# Mutating a minibinder against an archaeal acylphosphatase

The target was an acylphosphatase from a Candidatus Woesearchaeota archaeon. Its site spanned helical surfaces and an adjoining loop, mixing hydrophobic and charged side chains.

Target sequence: MHGLWSKAQCKDADMIALSIIIKGRVQGVHYRRFAKQLADRLGLKGWIRNLENGDVEVLVQGARYKLEIFSEGLRKGPPNSRIDSIEIKKVKEDDFSGFSIIEQT

Starting binder, 76 residues: SSPPFRIFLRPLREYLDKIVHLTDKEVAEKKKKEFVAELKKKLKEAGITVSKAEMKEWEEIASIFAEPYIDINNNQ

Structure prediction before any mutation:
Amino acid sequence: MHGLWSKAQCKDADMIALSIIIKGRVQGVHYRRFAKQLADRLGLKGWIRNLENGDVEVLVQGARYKLEIFSEGLRKGPPNSRIDSIEIKKVKEDDFSGFSIIEQT
Amino acid sequence: SSPPFRIFLRPLREYLDKIVHLTDKEVAEKKKKEFVAELKKKLKEAGITVSKAEMKEWEEIASIFAEPYIDINNNQ
């Protein structure tokens, strides 16, 4: 999404990374596929995984406004999901090649 | 967030509330057009000029959100 915002707006606040924990009925409902599809379309990087306690964890990096759009999607989730809470923390940026679903083994 | 981000948030949330009840592609197109029109109205009221290209980008964002709901209903 090129040219939506001025260079000054983009450059000063653009690249941040978030750690997100989503609680609710978020496993077994295609939540990770929903999130990956959205992240890929927005050009966001990072990963998403299921946690053993039933939560979903996301690490996501990109332009602030795209992360706000992504977060609104996470709050709604895919069909048949129920989102009870979302915790968001700003974290240190890192190098990512894309957005991946991580399988726990 | 900046003023442009705040302007889109309420229209986006209202759109997202509507798409969870989608049943087909024609309804999705109608809701998308309504969202884009409401966003354009709010930007104009705020004195913010947007290009056709910028409004097309918002149409693409709206489509990204609708796709999972259309796909799941089409598989039912």

The binder's first helix lay along the target's Tyr65, Glu68, Ile69, Glu72 and Lys76, while its third ran from the target's Leu4 past Leu38 and Phe34 to Pro79. All structures and binding outcomes here were computed, and none was measured. Each step mutated the best binder so far, called the reference.

## The third helix across the site

Step 1, Ile48→Glu + Ala53→Lys + Trp58→Tyr, was computed to be unfavorable. Binder Trp58 had rested on the target's Leu4 and Ile69, whereas the smaller tyrosine found no lasting partner and the pose shifted. Positions 48 and 53 made no stable contact either way, so lost packing was a possible cause.

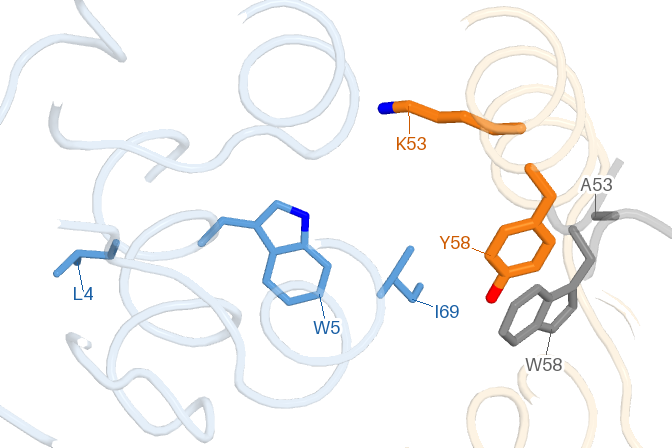
Trp58→Tyr and Ala53→Lys with target Leu4, Trp5 and Ile69, showing old side chains in gray, new ones in orange and target residues in blue. Throughout, dashed lines are the polar contacts of just the one model drawn; the text goes by what most predictions agree on, which may be fewer bonds.

With Arg13→Lys + Ile64→Val + Glu67→Asp in step 2, predicted binding was much weaker. Binder Lys13 preserved the salt bridge to target Glu72, but the shorter Val64 lost target Leu38, despite gaining a backbone hydrogen bond to target Arg41. Binder Asp67 only grazed that arginine. The pose moved and the first helix shed packing, with no single mutation clearly responsible.

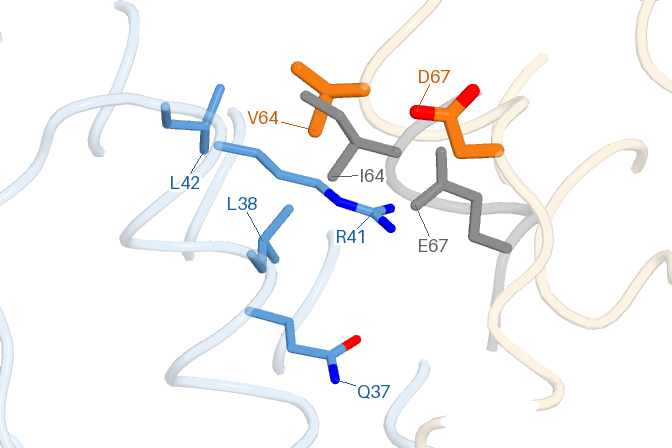
Ile64→Val and Glu67→Asp near target Gln37, Leu38, Arg41 and Leu42.

Step 3, Lys31→Leu + Trp58→Tyr + Pro68→Ile, made the binder much more likely to bind, by the model, and became the reference. Binder Pro68 had touched target Phe34 and Pro79; isoleucine covered target Phe34, Gln37 and Leu38. In the shifted pose, binder Val20 and His21 reached target Pro79, and binder Tyr58 met target Leu4 and Trp5. Binder Leu31 made no steady contact. Replacing a helix-straining proline with a larger hydrophobic residue plausibly helped, though that mutation was never isolated.

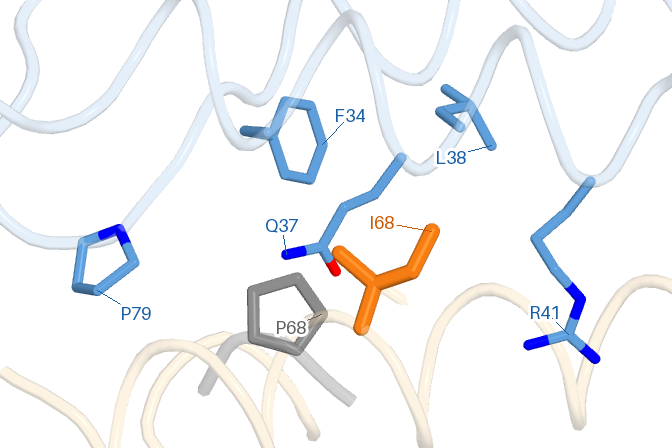
Pro68→Ile among target Phe34, Gln37, Leu38, Arg41 and Pro79.

## The target's N-terminus, Ile69 and the Pro79 loop

Pro4→Ile + Phe5→Leu + Ile64→Asp, step 4, left predicted binding about the same. Binder Leu5 gave up the phenylalanine's contacts with target Trp5 and Glu68, while binder Ile4 settled against target Leu4 and Trp5. Binder Asp64 added a salt bridge to target Arg41. Gains and losses may have cancelled.

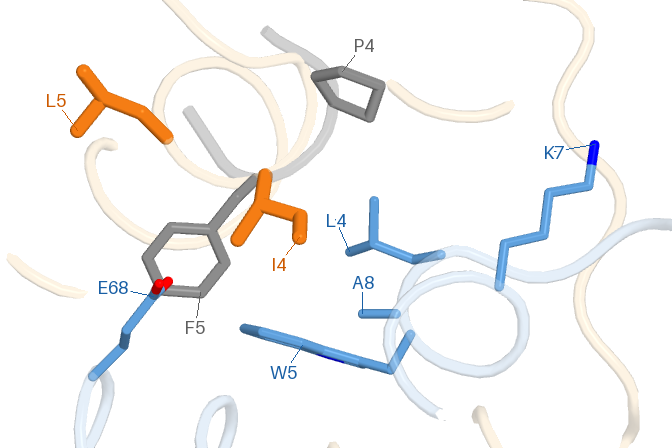
Phe5→Leu and Pro4→Ile beside target Leu4, Trp5 and Glu68.

In step 5, Phe5→Leu + Leu16→Met + Phe65→Pro weakened predicted binding. Binder Phe65 had spanned target Leu38, Ile69 and Gly73, and proline no longer reached the glycine. The pose shifted, binder Met16 traded target Lys76 for Glu72, and binder Leu5 retained only target Glu68. Since Phe5→Leu had just been tolerated, the proline was a likelier culprit: it removed a broad ring and could distort the helix.

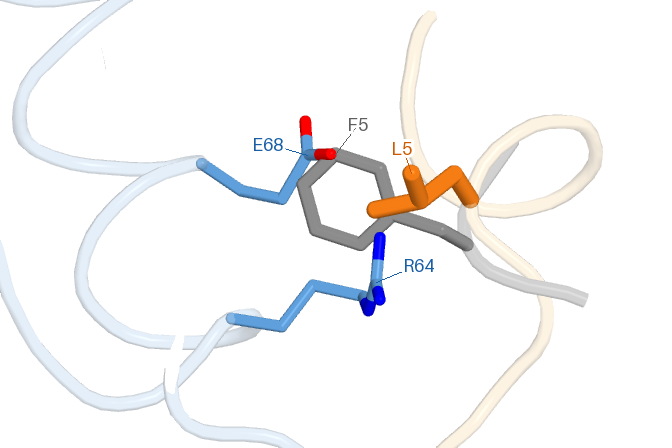
Phe5→Leu near target Arg64 and Glu68, with the old binder laid onto the new pose.

The model saw little difference from Glu54→Arg + Tyr58→Phe + Tyr69→Phe in step 6. Binder positions 54 and 58 let go of the target's N-terminal segment. Lacking a hydroxyl, binder Phe69 lost the hydrogen bond to the target's Gly77 backbone but stayed against target Phe34 and Pro79. The ring therefore seemed more important than that bond.

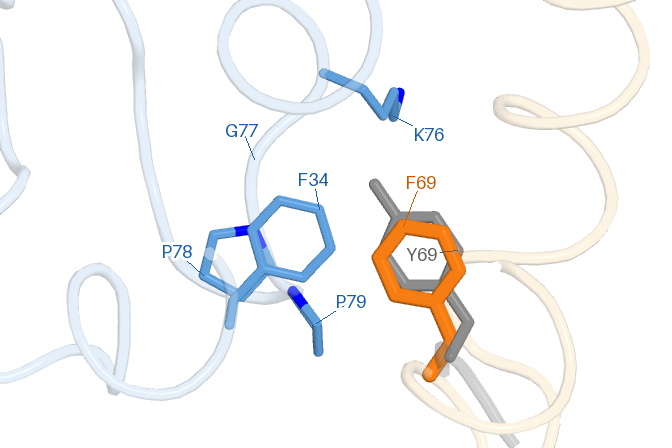
Tyr69→Phe against target Phe34 and the Lys76 to Pro79 stretch.

Step 7, Pro11→Leu + Ile48→Glu + Ala53→Lys, was computed to be favorable and became the new reference. None of these positions held a stable target contact before or after, although binder Leu9 gained target Ile69 and binder Glu57 gained target Tyr65. Removing a proline may have steadied the first helix, but the contacts did not settle the cause. Every mutation from step 1 had now been carried forward in different company.

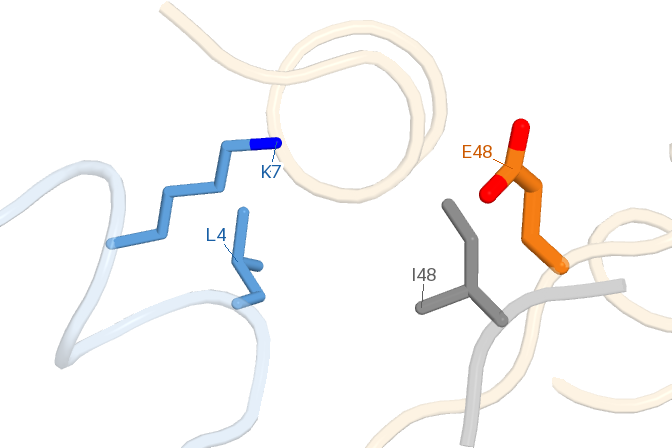
Ile48→Glu with target Leu4 and Lys7.

For step 8, Val20→Ile + Tyr58→Glu + Phe65→Ala, predicted binding fell sharply. The binder adopted a different pose, in which its Ala65 touched only target Ile69 and its Ile20 lost valine's contacts with target Lys76 and Pro79. Position 58 was already out of steady contact. A methyl group probably could not fill the space left by the phenyl ring.

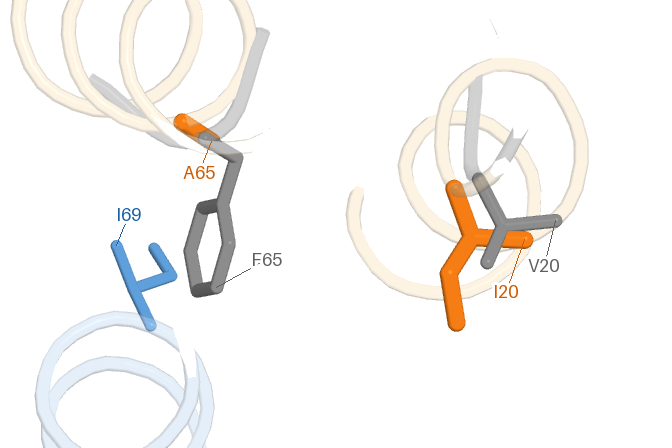
Phe65→Ala and Val20→Ile with target Ile69, the old binder laid onto the new pose.

## Around the target's Glu72 and Arg41

Step 9 brought Leu9→Val + Glu54→Ser + Glu57→Leu and was computed to be roughly neutral. Binder Val9 touched target Glu72 instead of Glu68 and Ile69. Binder Leu57 still leaned on target Tyr65 without glutamate's hydrogen bond, suggesting that bond was dispensable. Position 54 had no lasting partner.

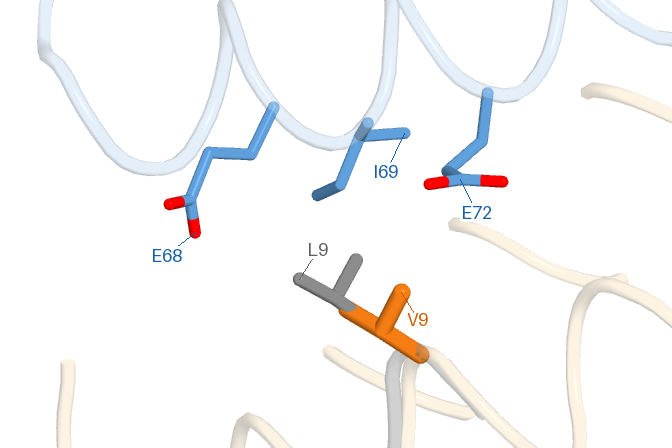
Leu9→Val near target Glu68, Ile69 and Glu72.

After Leu12→Arg + Arg13→Gln + Ile64→Tyr in step 10, the design was less likely to bind, by the model. Neutral glutamine could not keep binder Arg13's salt bridge to target Glu72. Binder Arg12 hydrogen-bonded to the target's Ile69 backbone, but binder Phe8 and Leu9 came off that residue. Binder Tyr64 extended beyond target Arg41 to Leu42. The new contacts apparently failed to repay the lost charge pair and packing.

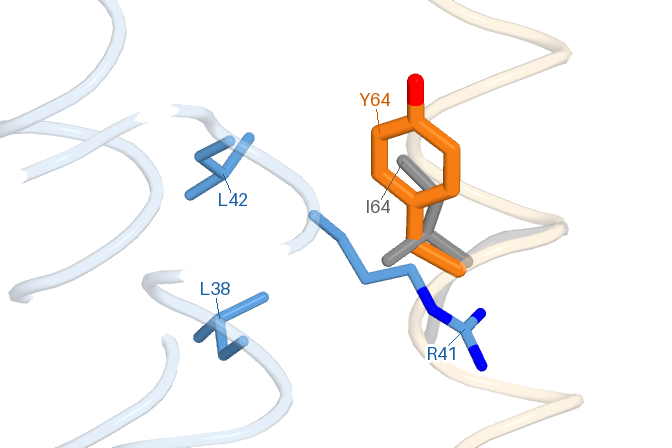
Ile64→Tyr beside target Leu38, Arg41 and Leu42.

Predicted binding hardly moved in step 11, Val27→Glu + Glu38→Gln + Glu67→Asp. The first two sat on the binder's second helix, without steady target contact. Binder Asp67 maintained the salt bridge to target Arg41, so either acid seemed adequate there.

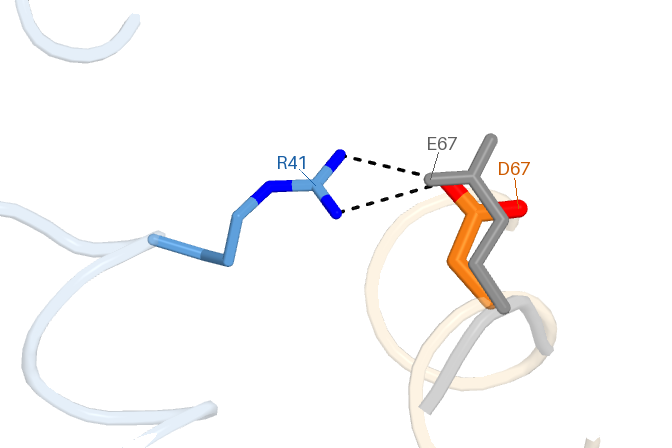
Glu67→Asp with target Arg41.

## The Phe34 patch and the edges of the interface

Step 12, Pro4→Leu + Val50→Ala + Ile72→Val, gave essentially unchanged predicted binding. Shortening binder Ile72 released target Phe34 but kept target Pro79, perhaps tolerated because binder Ile68 and Tyr69 also covered that ring. Positions 4 and 50 made no stable contact.

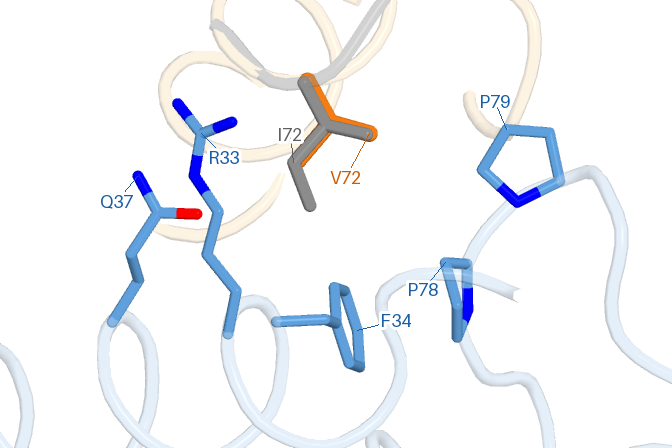
Ile72→Val near target Arg33, Phe34 and Pro79.

Glu54→Leu + Glu57→Asp + Asn75→Ser left the step 13 design about as likely to bind, by the model. The shorter binder Asp57 lost target Tyr65, and position 54 remained unengaged. Binder Ser75 hydrogen-bonded to target Arg33, which asparagine had merely brushed. Such exposed polar contacts compete with water and may have counted for little.

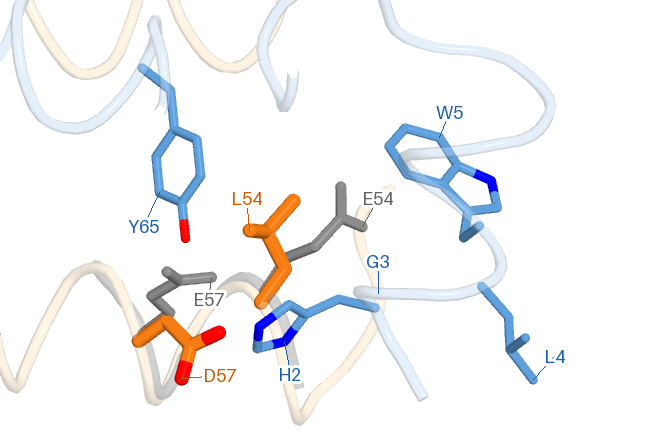
Glu57→Asp and Glu54→Leu near target Leu4, Trp5 and Tyr65.

Step 14, Phe65→Ser + Tyr69→Val + Asn73→Phe, was computed to be strongly unfavorable. The model could not place this binder reliably, so its new contacts were unknown. Previously, binder Phe65 had covered target Leu38, Ile69 and Gly73, binder Tyr69 had covered target Phe34, Gly77 and Pro79, and binder Asn73 had just skimmed target Pro79. Losing both rings likely stripped away much of the hydrophobic center.

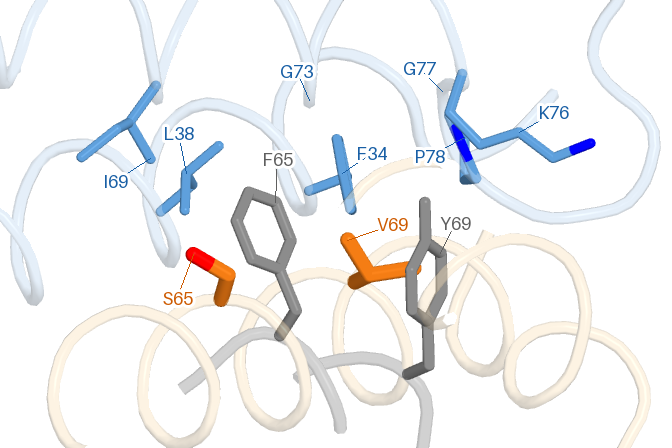
Tyr69→Val and Phe65→Ser with target Phe34, Leu38, Ile69 and Gly77, the variant laid onto the earlier design's pose.

Predicted binding was weaker with Pro4→Leu + Glu54→Arg + Ile68→Phe in step 15. The first two made no steady contact and had appeared in neutral steps, which cast suspicion on position 68. Phenylalanine met the same target Phe34, Gln37 and Leu38 as isoleucine, but binder Tyr69 lost packing on target Gly77, and binder Glu57 left target Tyr65. The bulkier ring may have nudged the helix.

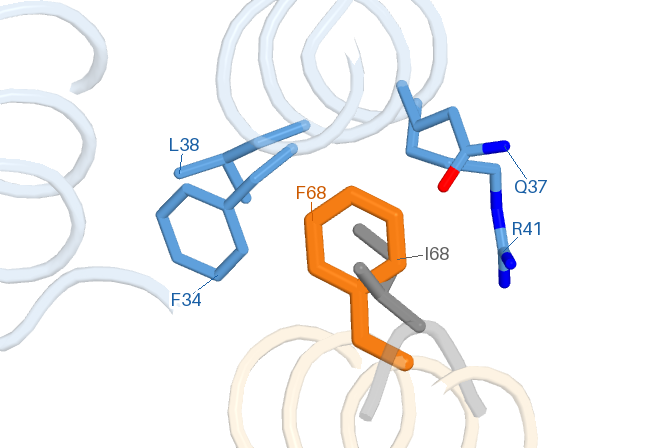
Ile68→Phe against target Phe34, Gln37, Leu38 and Arg41.

In step 16, Leu9→Pro + Glu57→Lys + Ile64→Leu proved unfavorable in the computation. Binder Pro9 lost leucine's packing on target Glu68 and Ile69, and nearby binder Phe5 came away from target Tyr65, Glu68 and Ile69. Binder Lys57 dropped target Tyr65, while binder Leu64 added target Leu42 to Arg41. Valine had been tolerated at position 9, so proline's disruption of the helix was a reasonable explanation.

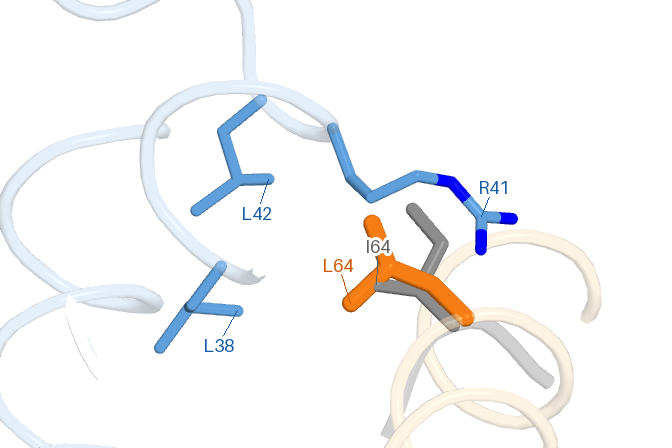
Ile64→Leu near target Leu38, Arg41 and Leu42.

Step 17, Glu54→Lys + Glu57→Leu + Gln76→Arg, made no appreciable difference to predicted binding. Binder Leu57 lost the hydrogen bond to target Tyr65 and only grazed it, and binder Lys54 found no partner. The terminal binder Arg76 came lightly against target His30 and Arg33, probably too loosely for like charges to matter.

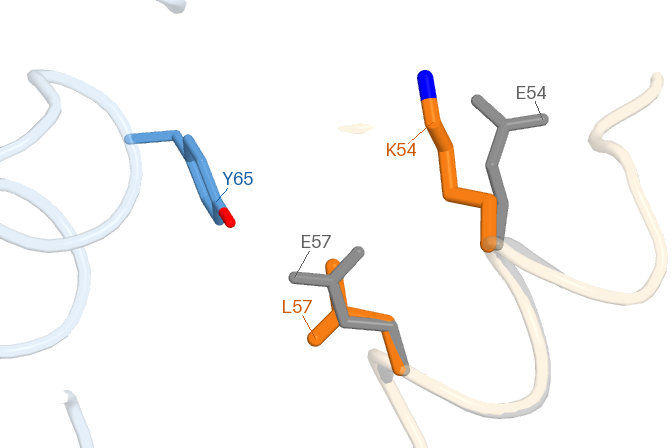
Glu57→Leu and Glu54→Lys with target Tyr65, the old binder laid onto the new pose.

Glu26→Lys + Ala37→Lys + Thr49→Lys, step 18, was computed to be about neutral. These positions, in the binder's second helix and the following loop, made no stable target contact before or after. Binder Glu57 again lost target Tyr65 without evident cost.

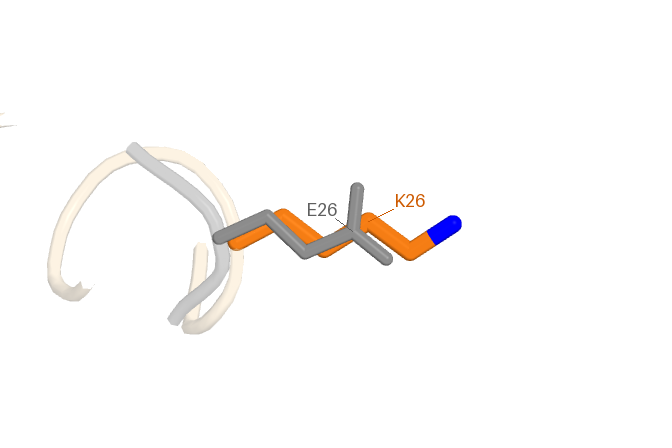
Glu26→Lys, with no target residue close enough to be drawn.

## What the target wants from a binder

The best design came from step 7 and carried Pro11→Leu + Lys31→Leu + Ile48→Glu + Ala53→Lys + Trp58→Tyr + Pro68→Ile. Its predicted binding was much stronger than the starting binder's, with a confidently modelled interface.

Final sequence: SSPPFRIFLRLLREYLDKIVHLTDKEVAEKLKKEFVAELKKKLKEAGETVSKKEMKEYEEIASIFAEIYIDINNNQ

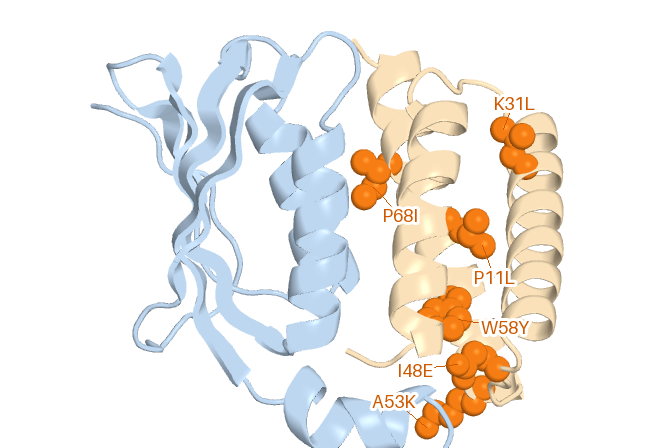
The final complex, with the target pale blue, the binder pale orange and side chains that differ from the start as orange spheres.

The predictions favored a hydrophobic center on the binder's third helix: phenylalanine at 65 over target Leu38, Ile69 and Gly73, isoleucine at 68 against target Phe34, Gln37 and Leu38, and an aromatic ring at 69 between target Phe34 and Pro79. On the binder's first helix, hydrophobic residues at 5, 8 and 9 covered target Ile69, and Val20 reached target Pro79.

Complementary charges bordered this center in the model. Binder Arg13 paired with target Glu72, binder Asp17 with target Lys76, binder Glu60 and Glu67 with target Arg41, and binder Asp71 with target Arg33. Of these, only positions 13 and 67 were varied. Binder positions 4, 54 and 57 appeared permissive.

The predictions disfavored designs with small residues at 65, extra bulk at 68, proline within the contacting helices, or no positive charge at 13. Reaching target Leu42 from position 64 brought no evident benefit. Because mutations always came in groups, each of these preferences remained an inference.